Designing an antibody Fv against a cyanobacterial XRE family regulator

The target is an XRE family transcriptional regulator from Cyanophyceae, possibly a single domain of it. The site centers on a helix bearing A11, V12, L13, A15, E16 and K17. Around it lie Y7, R9, the D18 and P19 loop, F41, and the stretch from F60 to V69.

Target sequence: MNSGNIYCRLAVLMAEKDPKLSQHKLAADTGLGITTINRLFNNKFNRVDLNTVKTLCQYFGCQIGDLFVLR

Starting design: VH: QVQLQESGPGLVKPSETLSLTCTVSGGSISSKKHFWGWIRQPPGKGLEWIGSIFGPDYTEYNPSLKSRVTISVDTSKNQFSLKMNSMTAADTAVYYCARTYRRSGGRLRRSSSRSFGYWGQGTLVTVSS VL: QSALTQPPSVSGAPGQRVAISCTGSSAYIGTDNVVHWYQQLPRTAPKLLIYGNNERPSGVPDRFSGSQSGTSASLVITGLQPEDEADYFCQSYEGSNYAVVFGTGTKVTVL

Folding the sequences together gives this model.
């Protein structure tokens, strides 16, 4: 399912932090499932857990509005 | 080595739409690693960022131009394009396409990923009636 | 006024040191923002000269250096050479609007 008008900037945040940061490394660093990360990275989601949002925002040192934007 | 080349018309009439294409070799636009930007420079003046695209689907635009600018990707041709509506004489400029410079390691801020290290030659666009 | 202000021109003799300032508000230059610098030789595309305040890309001579303090950044050219005669632009990124901003530009003249 597509994310619709909500765009997840996970790929942008990963590239901003470290161009060599992989989805697998992110999964290892955060304890999040690789499938969850892949869906967010590719914007192939229609829901997200609050813990996932919190964990990613803490990892990148960003606000929720830096992770998700309307397009 | 990544290389960028602008193509499109050199002359546009007032009120019409500019359409420019940047052809990329030596790197992939869809890789989601770099921003691909359009920057313009009126003759004898400074640089103005128009906008950038990250992969095929995420754009950032100059707020002063956003209402009339669209940047898009054609992944099959490894090209990205600029469409700018409602052209006026003030839009006469050299138009450059560019890609951000890859940096390695360390703690970064968002501004660290927005340095443009690879540029096309530029193409002059004149808006004349 | 412009978000990033540079002196319109600076000059120096061959071998001398010149410095170019870039000043802005804390929205553009500060602890959360780094400054990049570009050299533009006559009738050519800009070339990235300094990124991340003080880093040189491969191939840029070490006589070019950059620094940032407070809401100002500086590009220094030591051992000035005739080929350094060019326009120089600083650049930052305003993160709340996701916007790239260039400075007003400085023409360096080699006497």
């Amino acid at each position: 399912m597509n994310s619709g008008n909500i765009y997840c900037r996970l790929a942008v945040l990963m590239a901003e932090k470290d161009p060599k940061l992989s989805q697998h490394k992110l999964a290892a660093d955060t304890g999040l499932g690789i499938t969850t990360i892949n869906r967010l990275f590719n914007n192939k989601f229609n829901r997200v857990d609050l813990n996932t949002v919190k964990t990613l925002c803490q990892y990148f040192g960003c606000q929720i509005g830096d992770l998700f934007v309307l397009r | 080595q990544v290389q960028l080349q602008e193509s499109g018309p050199g002359l546009v009439k007032p009120s019409e739409t500019l359409s420019l294409t940047c052809t990329v070799s030596g790197g992939s636009i869809s890789s989601k690693k770099h921003f691909w930007g359009w920057i313009r420079q009126p003759p004898g003046k400074g640089l103005e960022w128009i906008g950038s695209i990250f992969g095929p689907d995420y754009t950032e635009y100059n707020p002063s131009l956003k209402s009339r600018v669209t940047i898009s990707v054609d992944t099959s041709k490894n090209q990205f394009s600029l469409k700018m509506n409602s052209m006026t004489a003030a839009d006469t400029a050299v138009y450059y396409c560019a890609r951000t410079y890859r940096r390695s390691g360390g703690r970064l801020r968002r501004s660290s990923s927005r340095s443009f290290g690879y540029w096309g030659q530029g193409t002059l666009v004149t808006v004349s009636s | 006024q412009s978000a990033l202000t540079q002196p319109p021109s600076v000059s120096g003799a061959p071998g001398q040191r010149v410095a170019i300032s870039c000043t802005g508000s804390s929205a553009y230059i500060g602890t959360d923002n780094v400054v990049h610098w570009y050299q533009q030789l006559p009738r050519t595309a800009p070339k990235l000269l300094i990124y991340g305040n003080n880093e040189r890309p491969s191939g840029v001579p070490d006589r070019f250096s950059g620094s940032q303090s407070g809401t100002s950044a500086s590009l220094v050219i030591t051992g000035l050479q005739p080929e350094d005669e060019a326009d120089y632009f600083c650049q930052s990124y305003e993160g709340s609007n996701y916007a790239v901003v260039f400075g007003t530009g400085t023409k360096v003249t080699v006497l």

Every structure and outcome here reflects how a prediction model sees the interface, and none is an experimental measurement. Heavy and light chain residues carry H: and L:, target residues have no prefix, and numbering runs sequentially along each chain. Each variant is built on and compared with the reference, the best design so far.

With H:R102->L + H:S113->R, predicted affinity increases. In CDR-H3, the leucine keeps the arginine's contact with P19 and adds A15, a nonpolar patch that plausibly suits it. H:R113 lies against E16 as the serine did, now with a complementary charge. H:K32 and H:D57 lose hydrogen bonds to F41 and Y7, but the pair of mutations becomes the reference.

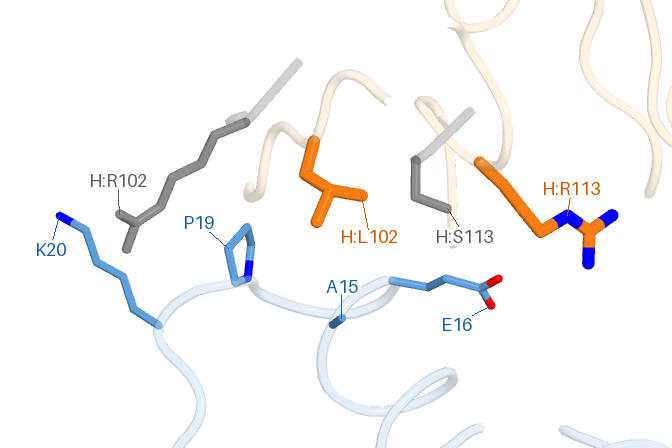
H:R102->L + H:S113->R near A15, E16 and P19, with old side chains gray, new ones orange and target residues blue. Each close-up shows one of several predicted models, with close polar atoms joined by dashes; the text goes by what most predictions agree on, which may be fewer bonds.

H:F35->Y + H:R109->H + H:R113->Y is expected to be a much weaker binder. H:Y35 still meets V12, and H:H109 removes a positive charge near K17. However, H:Y113 leaves E16 and H:L102 loses A15. Those losses, or a hydroxyl beside nonpolar V12, may be responsible.

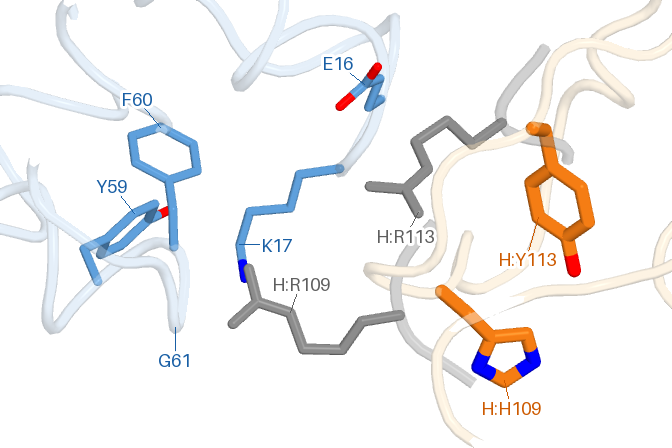
H:R113->Y and H:R109->H, shown with E16, K17 and F60.

H:K32->G + H:R109->S underperforms in silico. Glycine gives up the CDR-H1 lysine's contact with F41, while H:S109 only grazes the segment from A15 to P19. Losing F41 may outweigh any relief of repulsion with K17.

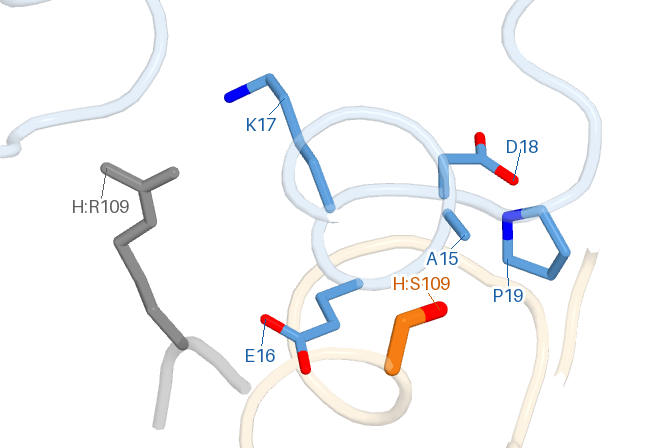
H:R109->S beside target residues A15 to P19, with the old binder laid onto the new pose.

H:F35->L + H:F54->Y + H:D57->N is predicted to bind far more weakly, and the model cannot place it reliably. In the reference, both phenylalanines cover V12, H:F54 also reaches A11 and A15, and H:D57 makes a backbone hydrogen bond to R71. Disturbing that hydrophobic cover is a plausible cause.

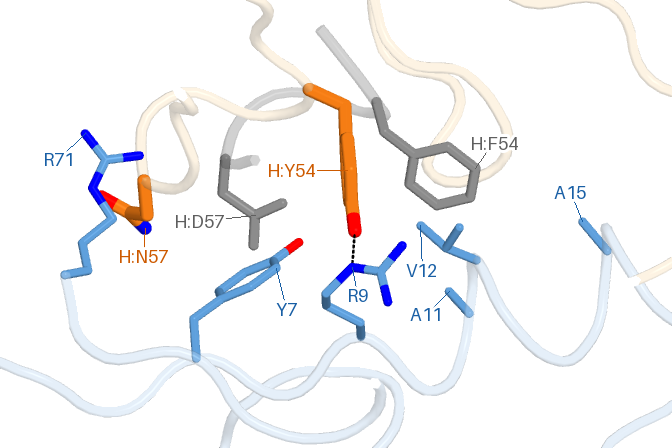
H:F54->Y and H:D57->N, shown with A11, V12, A15 and R71.

Predicted affinity decreases with H:S104->D + H:R114->S. The CDR-H3 serine at 104 rests against D18, whereas aspartate makes no lasting contact, perhaps repelled by it. H:S114 sheds both a salt bridge to E16 and an unfavorable approach to R9, and H:L102 slips off A15.

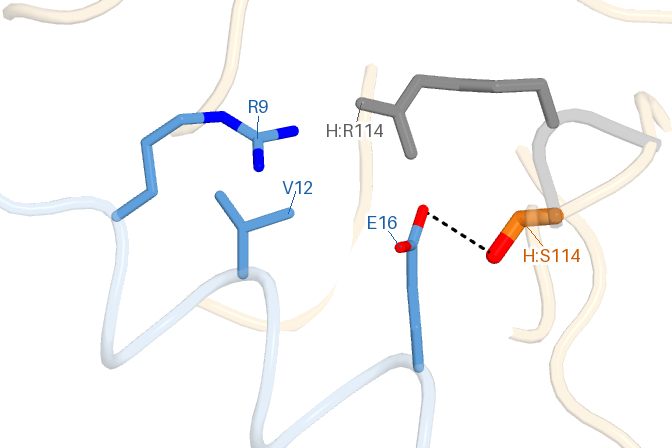
H:R114->S, shown with R9, V12 and E16.

H:S104->R + H:R109->S is expected to be a weaker binder. H:R104 trades contact with D18 for a position near positively charged K20. That repulsion may offset the gains, as H:S109 settles against E16 and K17 and H:R113 forms a salt bridge with E16.

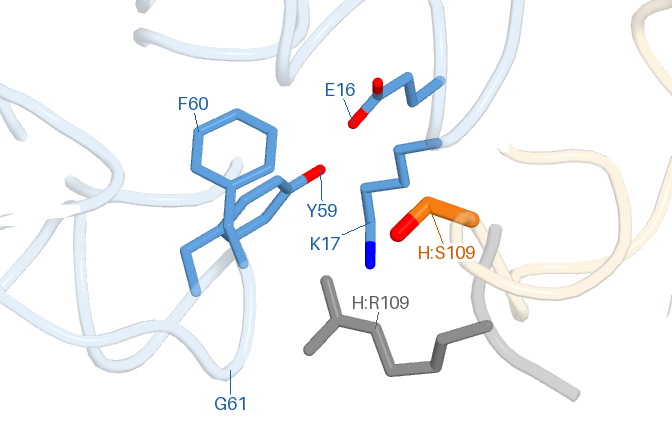
H:R109->S, shown with E16, K17 and F60.

H:R109->S + L:N54->D + L:Y98->H outperforms the reference in silico. H:S109 removes the like charge near K17, and H:S104 now hydrogen bonds to D18. Position L:54 in CDR-L2 stays clear of the target. In CDR-L3, L:H98 keeps the tyrosine's contact with V69 but loses R9 and G65, so the contacts explain the gain only partly. All three mutations carry forward.

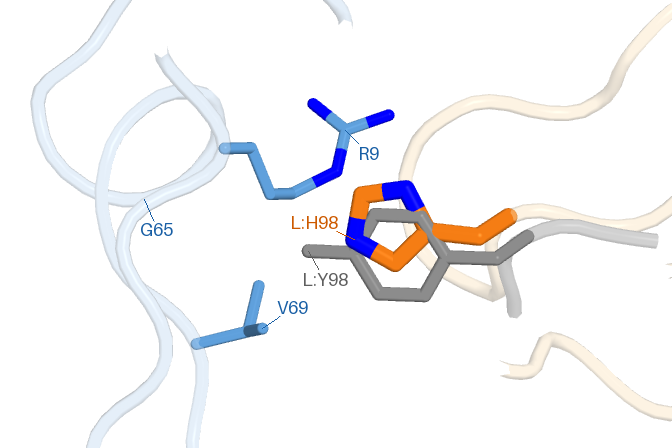
L:Y98->H, shown with R9, G65 and V69.

H:Y58->F + H:R110->G is predicted to bind more weakly. In CDR-H2, phenylalanine still touches Y7 and R9 but lacks the hydroxyl to hydrogen bond with R9, and the H:E60 salt bridge to R9 also disappears. H:G110 has no side chain to lay against E16. Either mutation could account for the drop.

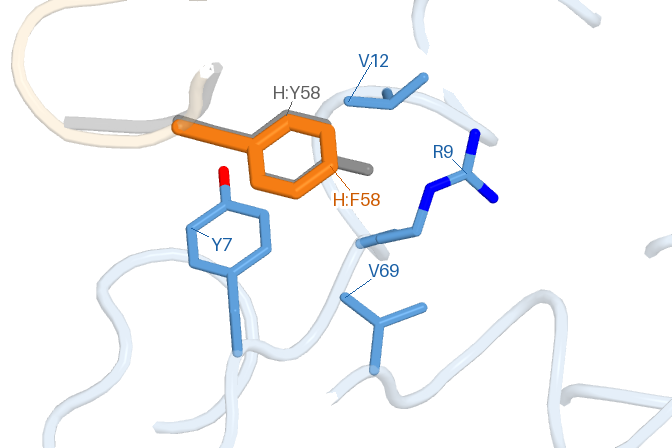
H:Y58->F, shown with Y7, R9, V12 and V69.

Predicted affinity decreases sharply with H:Y58->V + H:G105->D. The short valine retains R9 and V12 but loses Y7 and the hydrogen bond to R9. H:D105 makes no stable contact, yet hydrogen bonds from H:S104 to D18 and from H:K33 to the P19 backbone vanish, suggesting that the loops shift.

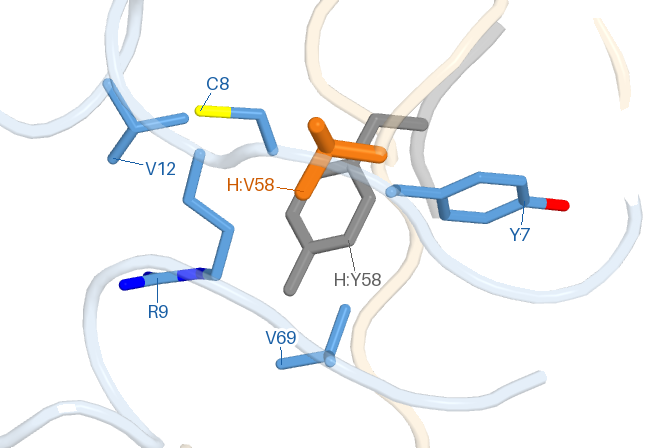
H:Y58->V, shown with Y7, R9 and V12.

H:F35->Y + H:R103->F + H:S104->R underperforms badly in silico, with no dependable binding geometry. The mutations replace a phenylalanine on V12, an arginine skimming P19 and the serine bonded to D18. H:Y35 and H:R104 each appear in an earlier weaker variant, so both are suspects.

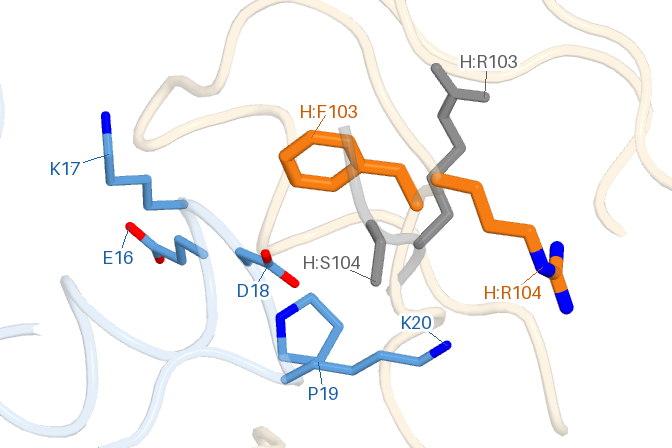
H:S104->R and H:R103->F near D18, P19 and K20, with the variant laid onto the earlier design's pose.

H:S104->D + L:H98->Y is expected to be a weaker binder. Aspartate again fails to engage D18, consistent with charge repulsion, and H:R110 leaves E16. L:Y98 exchanges V69 for contact with R9 and a hydrogen bond to D66, which apparently does not compensate.

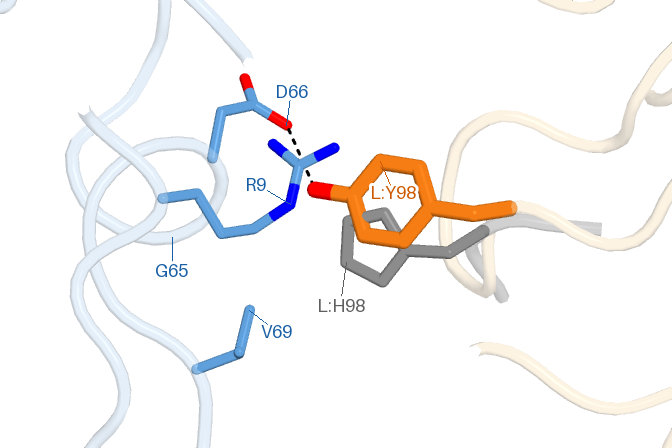
L:H98->Y, shown with R9, G65, D66 and V69.

H:R114->M + L:Y93->H is predicted to bind more tightly. Methionine gives up the E16 salt bridge but removes a positive charge near R9, while L:H93 drops the tyrosine's hydrogen bond to R9. The gains appear elsewhere: H:Y58 reaches V69, H:R110 reaches L13, and H:S109 hydrogen bonds to the F60 backbone. Less repulsion may let CDR-H3 seat better, although the earlier variant with serine here is predicted to be weaker. This pair joins the reference.

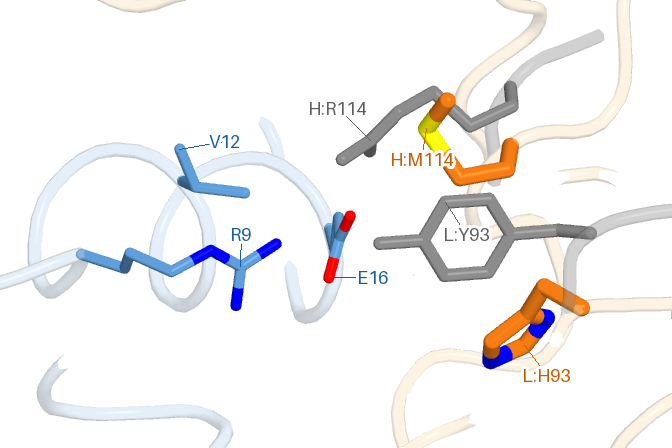
H:R114->M + L:Y93->H, shown with R9, V12 and E16.

With H:S115->A + L:H98->Y, predicted affinity decreases steeply. Neither residue at H:115 holds onto the target. L:H98 in the current reference lies against R9 and hydrogen bonds to D66 and the G65 backbone, and tyrosine loses the G65 bond. CDR-H3 also lets go of A15, L13 and F60, despite a new salt bridge from H:R110 to D66.

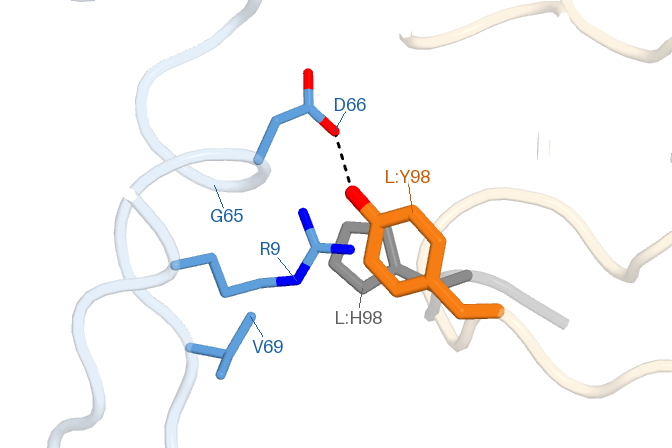
L:H98->Y, shown with R9, G65 and D66.

H:R103->Y + H:R110->Y is expected to be a far weaker binder. Position H:103 stays peripheral. H:R110, however, runs along L13, E16 and K17, pairs with the E16 charge and hydrogen bonds to the F60 backbone. Tyrosine moves to C62 and D66 instead, probably because a neutral ring cannot fill those combined roles.

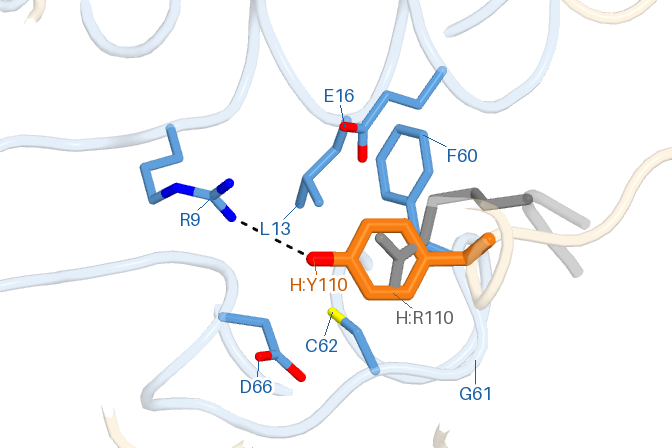
H:R110->Y, shown with L13, E16, F60, C62 and D66.

H:E60->A + L:H98->Y underperforms by a wide margin in silico. Alanine removes the CDR-H2 salt bridge to R9, and L:Y98 touches R9 without bonding to G65 or D66. Polar anchoring on this side is much reduced, and H:S109 and H:R110 lose contacts as well.

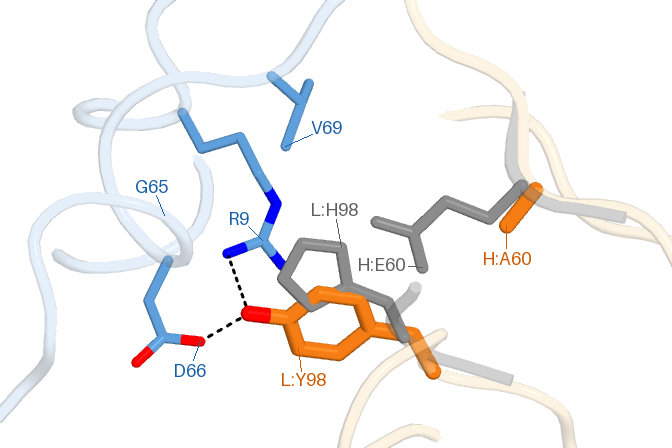
L:H98->Y + H:E60->A, shown with R9, G65 and D66.

H:L102->R + L:H98->Y is predicted to bind much more weakly. Arginine gains hydrogen bonds to the E16 and K17 backbone but abandons A15. L:Y98 keeps the histidine's hydrogen bonds this time, yet H:S109 again loses F60 and H:R110 loses L13. That recurring pattern suggests the larger ring unsettles CDR-H3, though it is never tested alone.

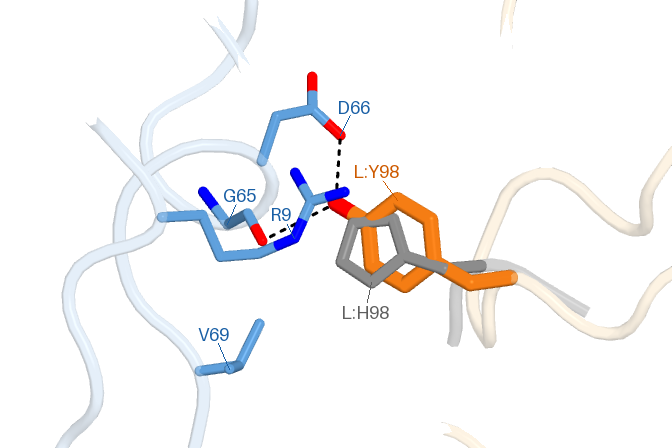
L:H98->Y, shown with R9, G65, D66 and V69.

Predicted affinity decreases greatly with H:F54->S + H:Y58->I + H:S109->Y, and the model settles on no trustworthy arrangement. The variant removes the rings covering A11, V12, Y7 and R9, and puts a bulky residue where serine bonds to F60. The individual effects cannot be separated.

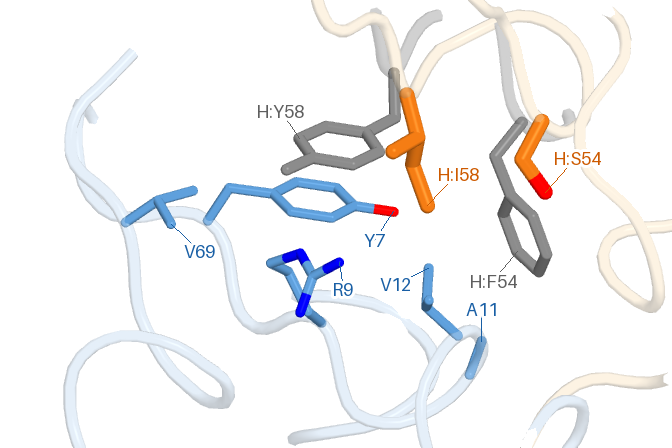
H:Y58->I and H:F54->S near Y7, R9, A11 and V12, with the variant laid onto the earlier design's pose.

The best design overall combines H:R102->L + H:R109->S + H:S113->R + H:R114->M + L:N54->D + L:Y93->H + L:Y98->H. It is predicted to bind far more tightly than the starting design, and its interface is modelled with confidence.

Final design: VH: QVQLQESGPGLVKPSETLSLTCTVSGGSISSKKHFWGWIRQPPGKGLEWIGSIFGPDYTEYNPSLKSRVTISVDTSKNQFSLKMNSMTAADTAVYYCARTYLRSGGRLSRSSRMSFGYWGQGTLVTVSS VL: QSALTQPPSVSGAPGQRVAISCTGSSAYIGTDNVVHWYQQLPRTAPKLLIYGNDERPSGVPDRFSGSQSGTSASLVITGLQPEDEADYFCQSHEGSNHAVVFGTGTKVTVL

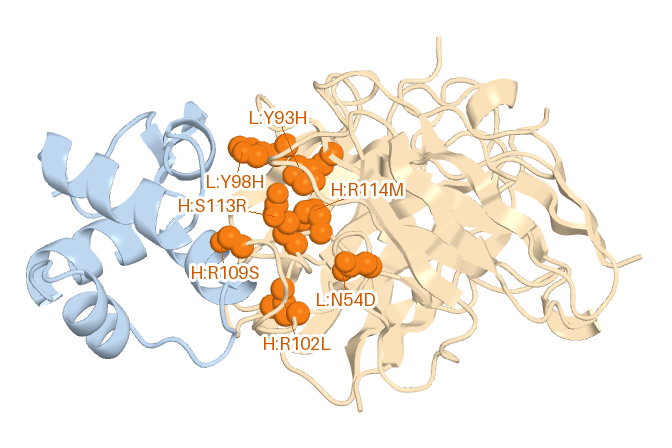
The final complex, with the target pale blue, the binder pale orange and side chains that differ from the start as orange spheres.

The predictions favor hydrophobic cover over the target's helix, with phenylalanines at H:35 and H:54 on V12 and leucine at H:102 on A15 and P19. R9 is best served by tyrosine at H:58, which offers both a ring and a hydroxyl, and by glutamate at H:60. Arginines at H:110 and H:113 suit E16, with H:R110 also spanning L13 and F60. Small polar serines fit at H:104 beside D18 and at H:109 beside F60, histidine at L:98 suits G65 and D66, and H:K32 maintains contact with F41.

The predictions disfavor either charge at H:104, a return to tyrosine at L:98, and replacing the aromatic residues around V12. Positive charges close to R9 or K17 also look undesirable, although removing them does not always help. Because every variant carries several mutations, these preferences are inferences from combinations, and the best supported are those that recur across variants.